# Fitting a nanobody to a site of glutamates and hydrophobic loops

A glutamate sits in a surface loop, with a proline on one side and a second glutamate on the other. It belongs to a putative pyridoxamine 5'-phosphate oxidase domain protein from the Telluria group of bacteria, our target here. The site around it takes in another loop, a short stretch of strand and a polar helix.

The target sequence: MSAPTLDPGQIAFMRSGVSISVASCDRNGMPQLVRAIGCRVSDDGRRVTVFVPEKKSQAVQRDIFATGAIAVAFTQPSTHRTMQLKSRDARVSALQPDDVQLVEAYRDAFVAEVGAIGFREAMVRTLLSCLPEELVALSFCPSEAYSQTPGPNAGKKLEAGE

The starting binder, a 120-residue nanobody: QVQLQESGGGLVQPGGSLRLSCAASGSIFNILDMGWYRQTPGNQRELVATIFSGGFTYYADSLKGRFTISRENAENTVYLQMNSLKPEDTAIYYCKYRGRTDEGVITHYWGQGTQVTVSS

The predicted pose of the binder on its target:
């Protein structure tokens, strides 16, 4: 019936110290991947923006321009809880005033999350490094959402209001 | 072909002011942001300020409060107002902007640079 609307709990999960993976594909279905370093969700829960380093995302940018196709996976390292969003309307978008601070807050959250399982802060911050002037925003409205949290419901499609 | 041209540089006394401008010739597809960098001999270019397409600004920490970046409504001209200039602000100032190409990737455009000299 309607596209999924993200609820506050899902939004909190997506903005926490989760690993964020962005996948795209070209017109021939050739996939590309890049790690994102944070996300923003609109107040109505319908538009998602993820941030990627410009230098590492050139192929994803090209794919998104050609097809609009995007898949984003959010995975909590400690629990393996995973949420996946898909869309075909992805585009490069403008940064917003708070995005630089939001990305820094994401780095702090991810450092804390993986620090509990033994990763050193300096190594993690190097992995997530990106100058503010090299950030790229990728924006989309999810048309599909999936849960991959371990358990009997793993892999089930999320519906509006769930 | 896009070319950026800076103007407004020159010699100024400490405490003085200068306004740099940068205009683009040619068409740029989807300007994402425009900015100013500076470079002293033997050092890497460093960010001074960036203005994003949404109108918000980002400044290097050491320059906050003395420099103001702004843009013309046509989005092809960017300005840097520099006040309370100090000898350490002496550098070549470059404008740069990022635009999305018609192939969907971000590319960078650089100006030729304009010298700013603050003499003590």
């Amino acid at each position: 019936m309607s596209a999924p609307t993200l609820d506050p709990g899902q939004i909190a999960f997506m903005r926490s110290g989760v690993s964020i993976s962005v996948a795209s594909c070209d017109r021939n279905g050739m996939p590309q991947l890049v790690r994102a370093i944070g996300c923003r969700v609109s107040d109505d829960g319908r538009r998602v923006t993820v941030f990627v380093p410009e230098k590492k995302s050139q192929a994803v940018q090209r794919d998104i321009f050609a097809t609009g196709a995007i898949a984003v996976a959010f995975t909590q390292p400690s629990t393996h809880r995973t949420m996946q969003l898909k869309s075909r309307d992805a585009r490069v978008s403008a940064l917003q005033p708070d995005d630089v601070q939001l990305v820094e807050a994401y780095r702090d959250a991810f450092v804390a999350e993986v620090g509990a399982i033994g990763f050193r802060e300096a190594m993690v911050r190097t992995l997530l490094s990106c100058l503010p002037e090299e950030l790229v925003a990728l924006s989309f409205c999810p048309s599909e959402a999936y849960s991959q949290t371990p358990g009997p419901n793993a892999g089930k499609k999320l519906e509006a209001g769930e | 072909q896009v070319q950026l041209q800076e103007s407004g540089g020159g010699l100024v006394q400490p405490g003085g002011s200068l306004r740099l401008s940068c205009a683009a010739s040619g068409s740029i597809f989807n300007i994402l942001d425009m900015g100013w960098y500076r470079q002293t001999p033997g050092n890497q270019r460093e960010l001074v300020a960036t203005i994003f397409s949404g109108g918000f600004t980002y400044y290097a920490d050491s320059l906050k409060g003395r420099f103001t970046i702004s843009r013309e409504n046509a989005e092809n001209t960017v300005y840097l107002q520099m006040n309370s200039l100090k000898p350490e602000d002496t550098a070549i100032y470059y404008c740069k902007y990022r635009g999305r190409t018609d192939e969907g990737v971000i590319t960078h455009y650089w100006g030729q640079g304009t010298q700013v000299t603050v003499s003590s």

Nothing here has been measured for binding: every structure and outcome comes from computer prediction. Numbering runs sequentially along each chain and follows no antibody scheme.

That glutamate is the target's Glu133. At the start, the binder's framework residue Leu47 lies against it, while Arg98 hydrogen-bonds to its backbone and forms a salt bridge with the target's Glu54. The rest of the binder's CDR3 loop runs mostly along the helix bearing Gln58, Gln61 and Arg62. The aromatic rings of CDR2 cover the target's Leu95, Pro97 and Pro132, and CDR1 touches its Val92.

In each round, a script makes one or two swaps in the incumbent, the best design so far, and the result is compared with that incumbent.

## The helix face and the CDR2 rings

Round 1 changes the binder's valine 105 to aspartate, and predicted affinity falls sharply. Val105 rests against the target's Gln58 and Arg62, whereas the aspartate variant cannot be placed on the target with confidence. An acid near an arginine sounds attractive, but these target side chains also offer nonpolar stems. Covering them with a charged group that is costly to strip of water may be the problem.

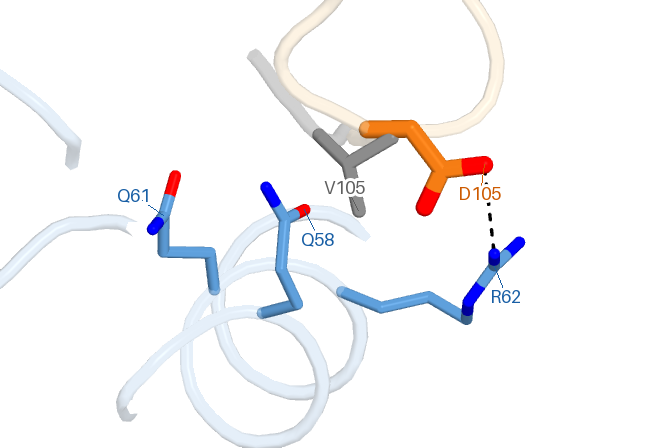
Valine 105 to aspartate beside Gln58, Gln61 and Arg62, with the old side chain in gray, the new one in orange and the target's residues in blue. Each close-up shows one of several predicted models, with close polar atoms joined by dashes; only those that persist from model to model count as bonds in the text.

Round 2 pairs phenylalanine 52 to aspartate with aspartate 102 to asparagine. The modelled interaction gets much weaker. In the incumbent, Phe52 leans on the target's Leu95 and Asp102 only grazes its Phe65; after the swaps, no reliable binding arrangement emerges. Putting a charge where a ring met a leucine is the likelier cause, though the pair cannot be separated.

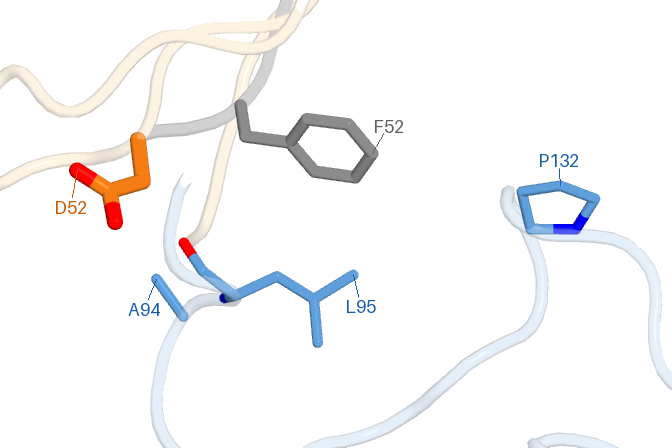
Phenylalanine 52 to aspartate, near the target's Ala94, Leu95 and Pro132.

With phenylalanine 56 to tyrosine and glycine 104 to arginine, the round 3 design is predicted to bind more weakly. Phe56 spans the target's Leu95, Gln96 and Pro97, while the tyrosine touches Pro97 and Val100. Arg104 settles against the target's Phe65, which the glycine only brushed, but the binder's Ile106 loses its backbone hydrogen bond to Gln61. Either the shifted ring or a disturbed CDR3 could account for the decline.

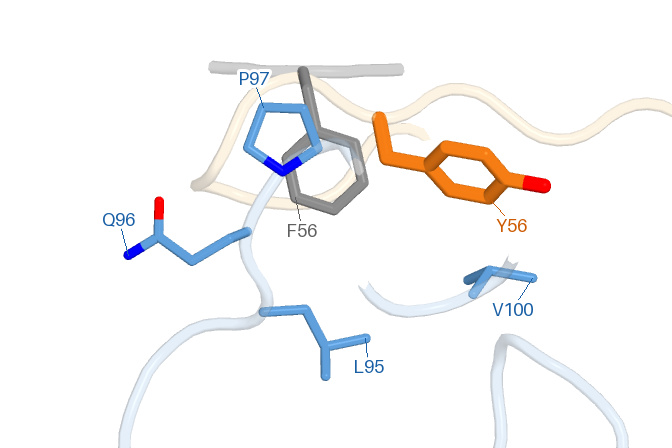
Phenylalanine 56 to tyrosine, with the target's Leu95, Gln96, Pro97 and Val100.

Round 4 combines tyrosine 58 to phenylalanine with valine 105 to leucine, and the result is inferior by the score. The binder's ring stays on the target's Pro132 without its hydroxyl, while Leu105 keeps Arg62 but lets go of Gln58. The binder's Tyr37 gains a hydrogen bond to Glu133, yet Leu32 leaves Val92 and the backbone bond to Gln61 disappears again. Leucine may fit the helix less neatly than valine. The starting design remains the incumbent.

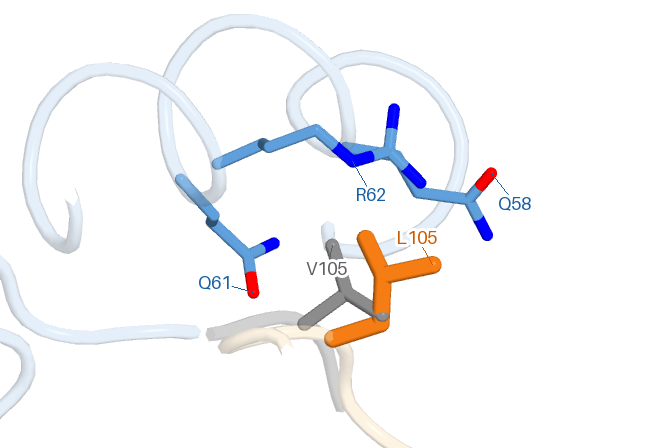
Valine 105 to leucine, facing the target's Gln58, Gln61 and Arg62.

## CDR3 near Val92 and Val136

In round 5, arginine 100 to glutamine raises predicted affinity. Both side chains lie against the target's Val92. Elsewhere, the binder's Phe29 picks up Phe65, and Leu47 comes away from Glu133. These shifts do not clearly explain the gain, but the arginine had no salt bridge to the target, and a neutral residue is plausibly easier to accommodate beside a valine. Gln100 is carried forward.

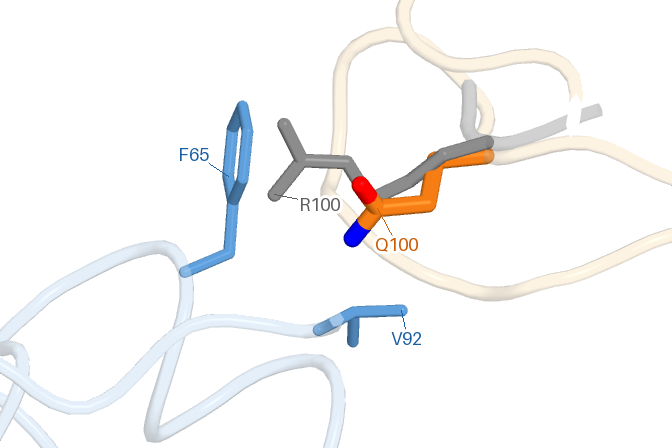
Arginine 100 to glutamine, shown with the target's Phe65 and Val92.

Round 6 turns isoleucine 106 to asparagine, and the modelled interaction gets weaker. The asparagine preserves contact with the target's Glu54 and Gln61, backbone hydrogen bond included, but no longer reaches Val136. A new salt bridge from the binder's Glu103 to Arg62 does not make up the difference. An amide probably suits this partly hydrophobic spot less well than a branched hydrocarbon, so Ile106 stays.

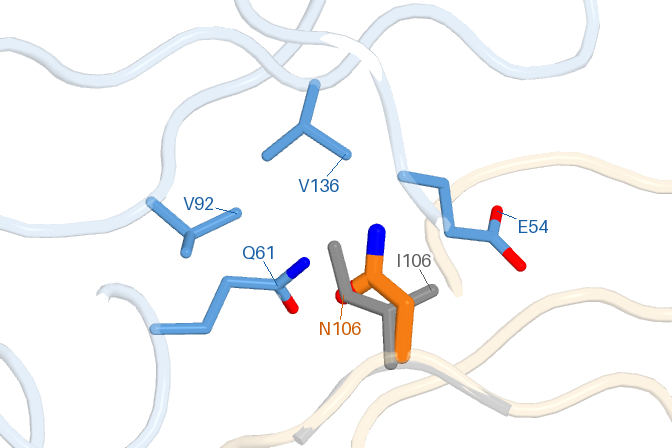
Isoleucine 106 to asparagine among the target's Glu54, Gln61, Val92 and Val136.

## Around the proline loops

Round 7 brings leucine 32 to tyrosine together with tyrosine 58 to arginine. This design is predicted to bind more tightly. Arg58 keeps the old contact with the target's Pro132 and adds a salt bridge to Glu133, which the binder's Thr50 now also hydrogen-bonds. Tyr32 finds no stable partner, although the leucine had touched Val92. The binder's Ile31 gains Ser93, while its Phe29 and Ile106 release Phe65 and Val136 respectively.

Arginine looks like the useful half, since its long stem can cover a proline while its tip pairs with the neighbouring acid. That remains an inference, and both swaps enter the incumbent.

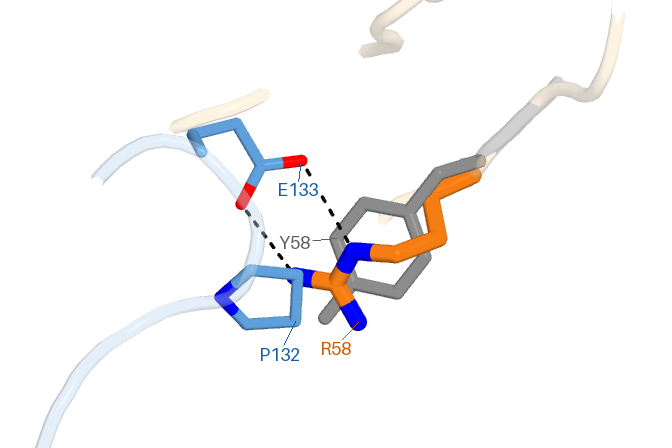
Tyrosine 58 to arginine at the target's Pro132 and Glu133.

For round 8, the swaps are arginine 58 to threonine and glycine 104 to leucine. Predicted affinity falls steeply. Thr58 can hydrogen-bond to the target's Glu133, but the salt bridge and the Pro132 contact are gone. Leu104 presses on the target's Phe65, and the nanobody as a whole sits differently. Position 104 has now gained bulk in two losing pairs, which suggests, without isolating the effect, that the loop benefits from glycine's small size or flexibility.

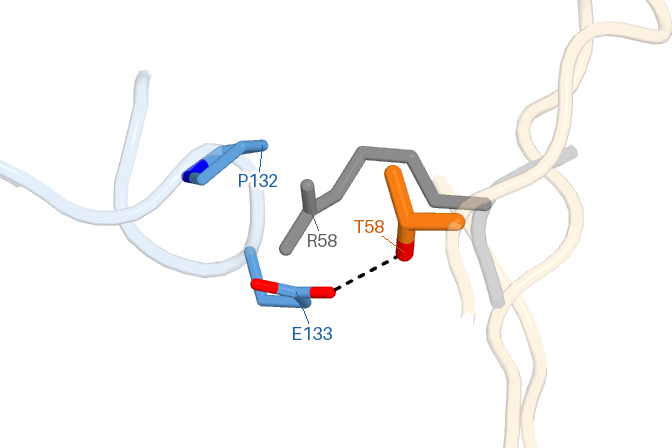
Arginine 58 to threonine, next to the target's Pro132 and Glu133.

Round 9 tries phenylalanine 56 to leucine with glutamate 103 to leucine, leaving predicted affinity about the same. Leu56 holds only Pro97 of the target patch that the ring covered, and position 103 skims Arg62 and Phe65 before and after. Meanwhile, the binder's Tyr32 engages Val92 and Ser93, with a hydrogen bond to the serine's backbone, as Ile31 leaves Ser93 and Ile106 leaves Glu54. Gains and losses may cancel. Neither swap is kept.

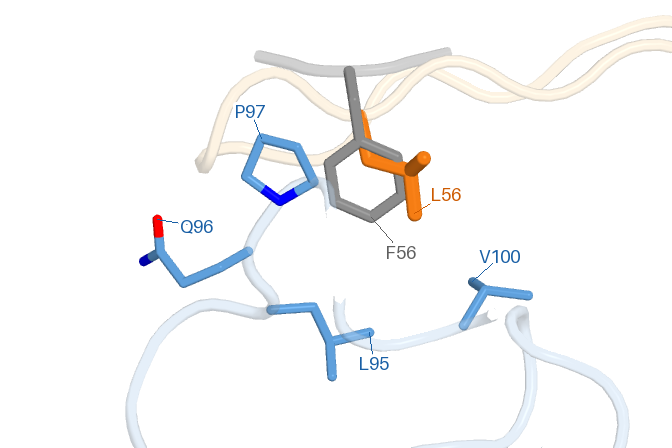
Phenylalanine 56 to leucine, by the target's Leu95, Gln96, Pro97 and Val100.

## Facing Glu54

Arginine 98 to histidine is the sole swap of round 10, and the modelled interaction becomes far weaker. The binder's Arg98 ties together separate parts of the target: it forms a salt bridge with Glu54, hydrogen-bonds to the backbone of Glu133 and Leu135, and lies along Glu133 and Glu134. Histidine touches and hydrogen-bonds only Glu54.

The binder's Phe52 also loses its hold on Pro132 and Glu133, and Ile31 loses Ser93, although Tyr32 gains a bond to the backbone of Ala137. Shorter and usually uncharged, histidine apparently cannot span the gap that arginine does.

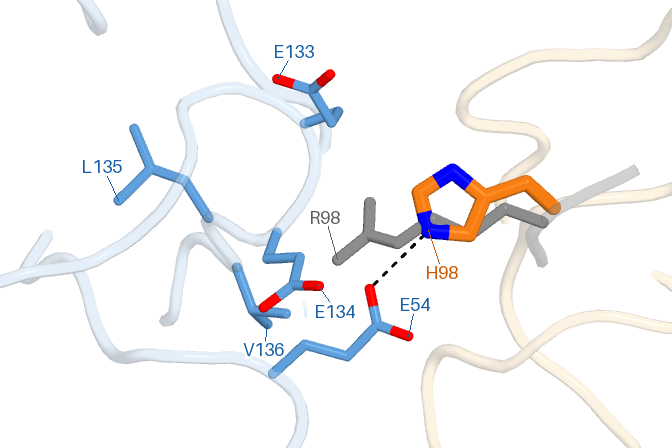
Arginine 98 to histidine, with the target's Glu54 and the stretch from Glu133 to Val136.

Round 11 makes two CDR3 swaps, isoleucine 106 to valine and histidine 108 to arginine. The pair is superior by the score. Where His108 offered the target's Glu54 a hydrogen bond, Arg108 forms a salt bridge. Val106 gives up Glu54, keeps the backbone bond to Gln61 and restores contact with Val136. The binder's Tyr32 moves onto Val92 and Ser93, bonding to the serine's backbone, while Ile31 withdraws.

A second positive charge at Glu54 and a compact hydrophobe at Val136 both make chemical sense, and neither can claim the gain alone. Both are carried forward.

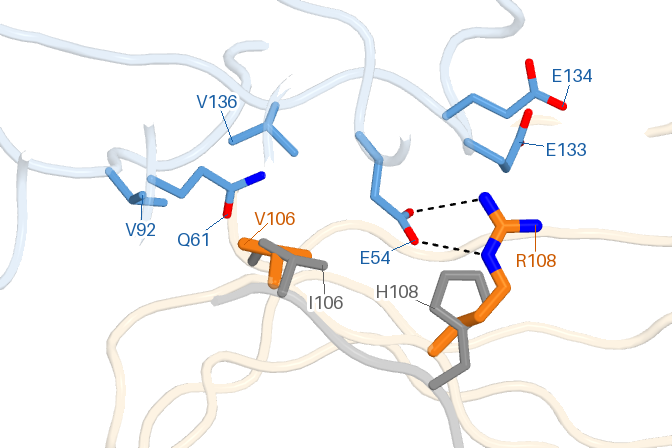
Isoleucine 106 to valine and histidine 108 to arginine, with target residues including Glu54, Gln61, Glu134 and Val136.

## The stretch from Val92 to Pro97

Round 12 changes tyrosine 32 to methionine and phenylalanine 56 to asparagine, and predicted affinity falls. In the current incumbent, Tyr32 lies across the target's Val92 through Leu95 as well as Val136, and hydrogen-bonds to the backbone of Ser93 and Ala137. Methionine retains just Val92, and Asn56 just Pro97. The binder's Arg108 gains a salt bridge to Glu134, while its Glu103 loses one with Arg62.

Since leucine at 56 shrank to the same contact in a roughly neutral round, the lost tyrosine is a reasonable suspect, though asparagine's polarity could also contribute.

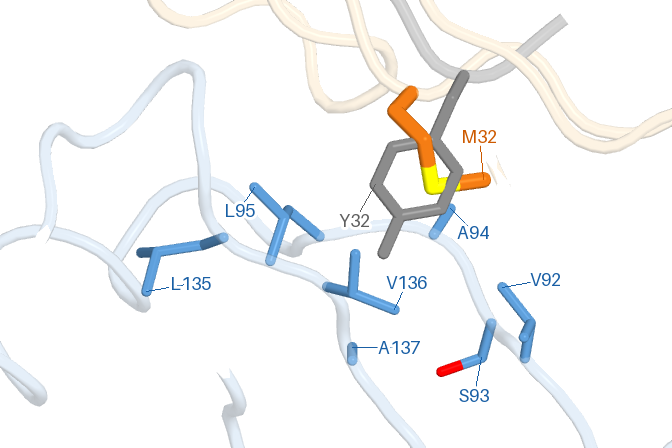
Tyrosine 32 to methionine, beside the target's Val92 to Leu95 and Leu135 to Ala137.

After phenylalanine 52 to arginine and serine 53 to glycine in round 13, the nanobody is predicted to bind more weakly. The binder's Phe52 reaches the target's Leu95, Pro132 and Glu133. Arginine keeps only Leu95 and makes no salt bridge, despite the acid nearby, and Gly53 loses the serine's faint touch on Ala94. The binder's Thr50 also parts from Glu133, and Tyr32 from Ala94, hinting that the ring helps seat its neighbours.

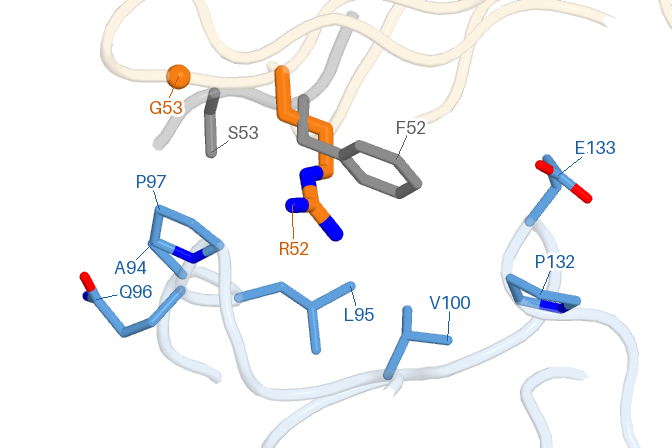
Phenylalanine 52 to arginine and serine 53 to glycine, with target residues including Ala94, Leu95, Pro132 and Glu133.

Round 14 swaps asparagine 30 to serine and glycine 54 to alanine. The modelled interaction is essentially unchanged. The binder's position 30 has no lasting contact either way, and its Ala54 only grazes the target's Leu95 and Gln96, where glycine grazed Leu95. Small changes at the rim appear to matter little, and the incumbent stands.

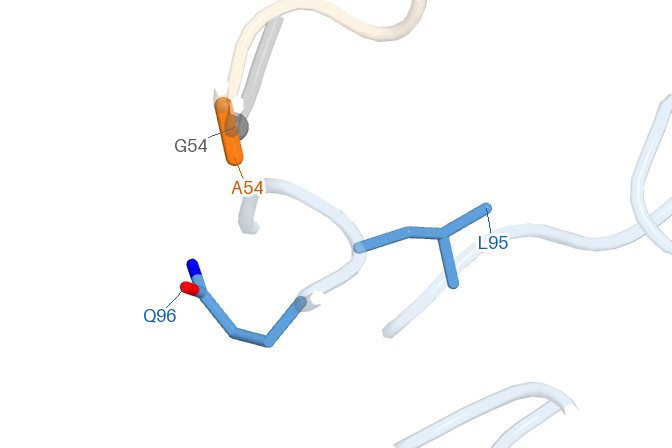
Glycine 54 to alanine, near the target's Leu95 and Gln96.

In round 15, phenylalanine 52 to proline gives a design that is inferior by the score. Proline keeps none of the ring's contacts with the target's Leu95, Pro132 and Glu133. Once more the binder's Thr50 and Tyr32 lose Glu133 and Ala94 respectively, and a new salt bridge from Arg108 to Glu134 fails to compensate. Proline may also strain the backbone, but all the replacements tried here fit the idea that a broad hydrophobic ring best connects the two target loops.

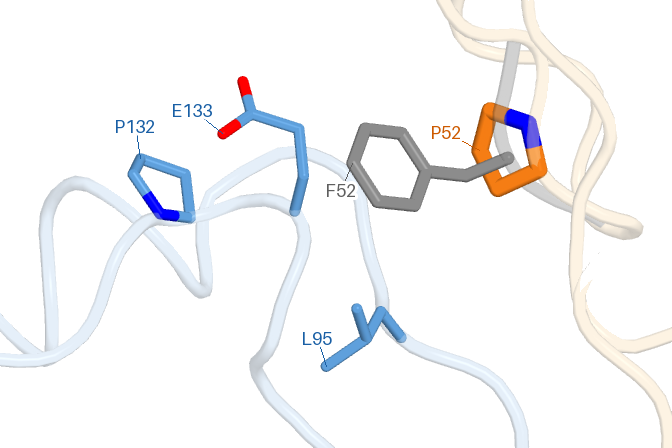
Phenylalanine 52 to proline, with the target's Leu95, Pro132 and Glu133.

## The assembled interface

The best design overall is the one from round 11. It carries leucine 32 to tyrosine, tyrosine 58 to arginine, arginine 100 to glutamine, isoleucine 106 to valine and histidine 108 to arginine. It is predicted to bind much more tightly than the start, and its interface is modelled with confidence.

Its sequence: QVQLQESGGGLVQPGGSLRLSCAASGSIFNIYDMGWYRQTPGNQRELVATIFSGGFTRYADSLKGRFTISRENAENTVYLQMNSLKPEDTAIYYCKYRGQTDEGVVTRYWGQGTQVTVSS

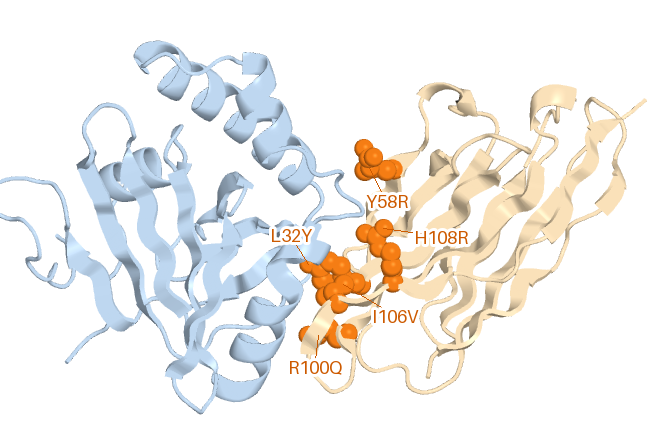
The whole final complex, with the target in pale blue, the binder in pale orange and the side chains that differ from the start as orange spheres.

## What this target wants

The predictions favor arginines that can reach the target's glutamates. The clearest case is the binder's Arg98, which links Glu54 to the backbone of Glu133 and Leu135. Arg108 at Glu54 and Arg58 at Pro132 and Glu133 fit the same pattern, although each arrived with a second swap. Charge needs a partner: beside the target's Val92, neutral glutamine at 100 fares better than arginine.

Over the loops, the predictions favor phenylalanine at the binder's position 52, with tyrosine at 32 supplying both a broad face and hydrogen bonds to the target's backbone. Position 56 appears to suit a hydrophobic residue on Pro97, with some freedom in size. Along the helix and at Val136, they favor compact branched hydrophobes at 105 and 106, with the backbone bond to Gln61 intact.

The swaps to avoid, on this modelled evidence, are aspartate at 105, asparagine at 106, histidine at 98 and the loss of the ring at 52. Bulk at 104 and a short side chain at 58 also deserve caution, though both were seen only in paired swaps.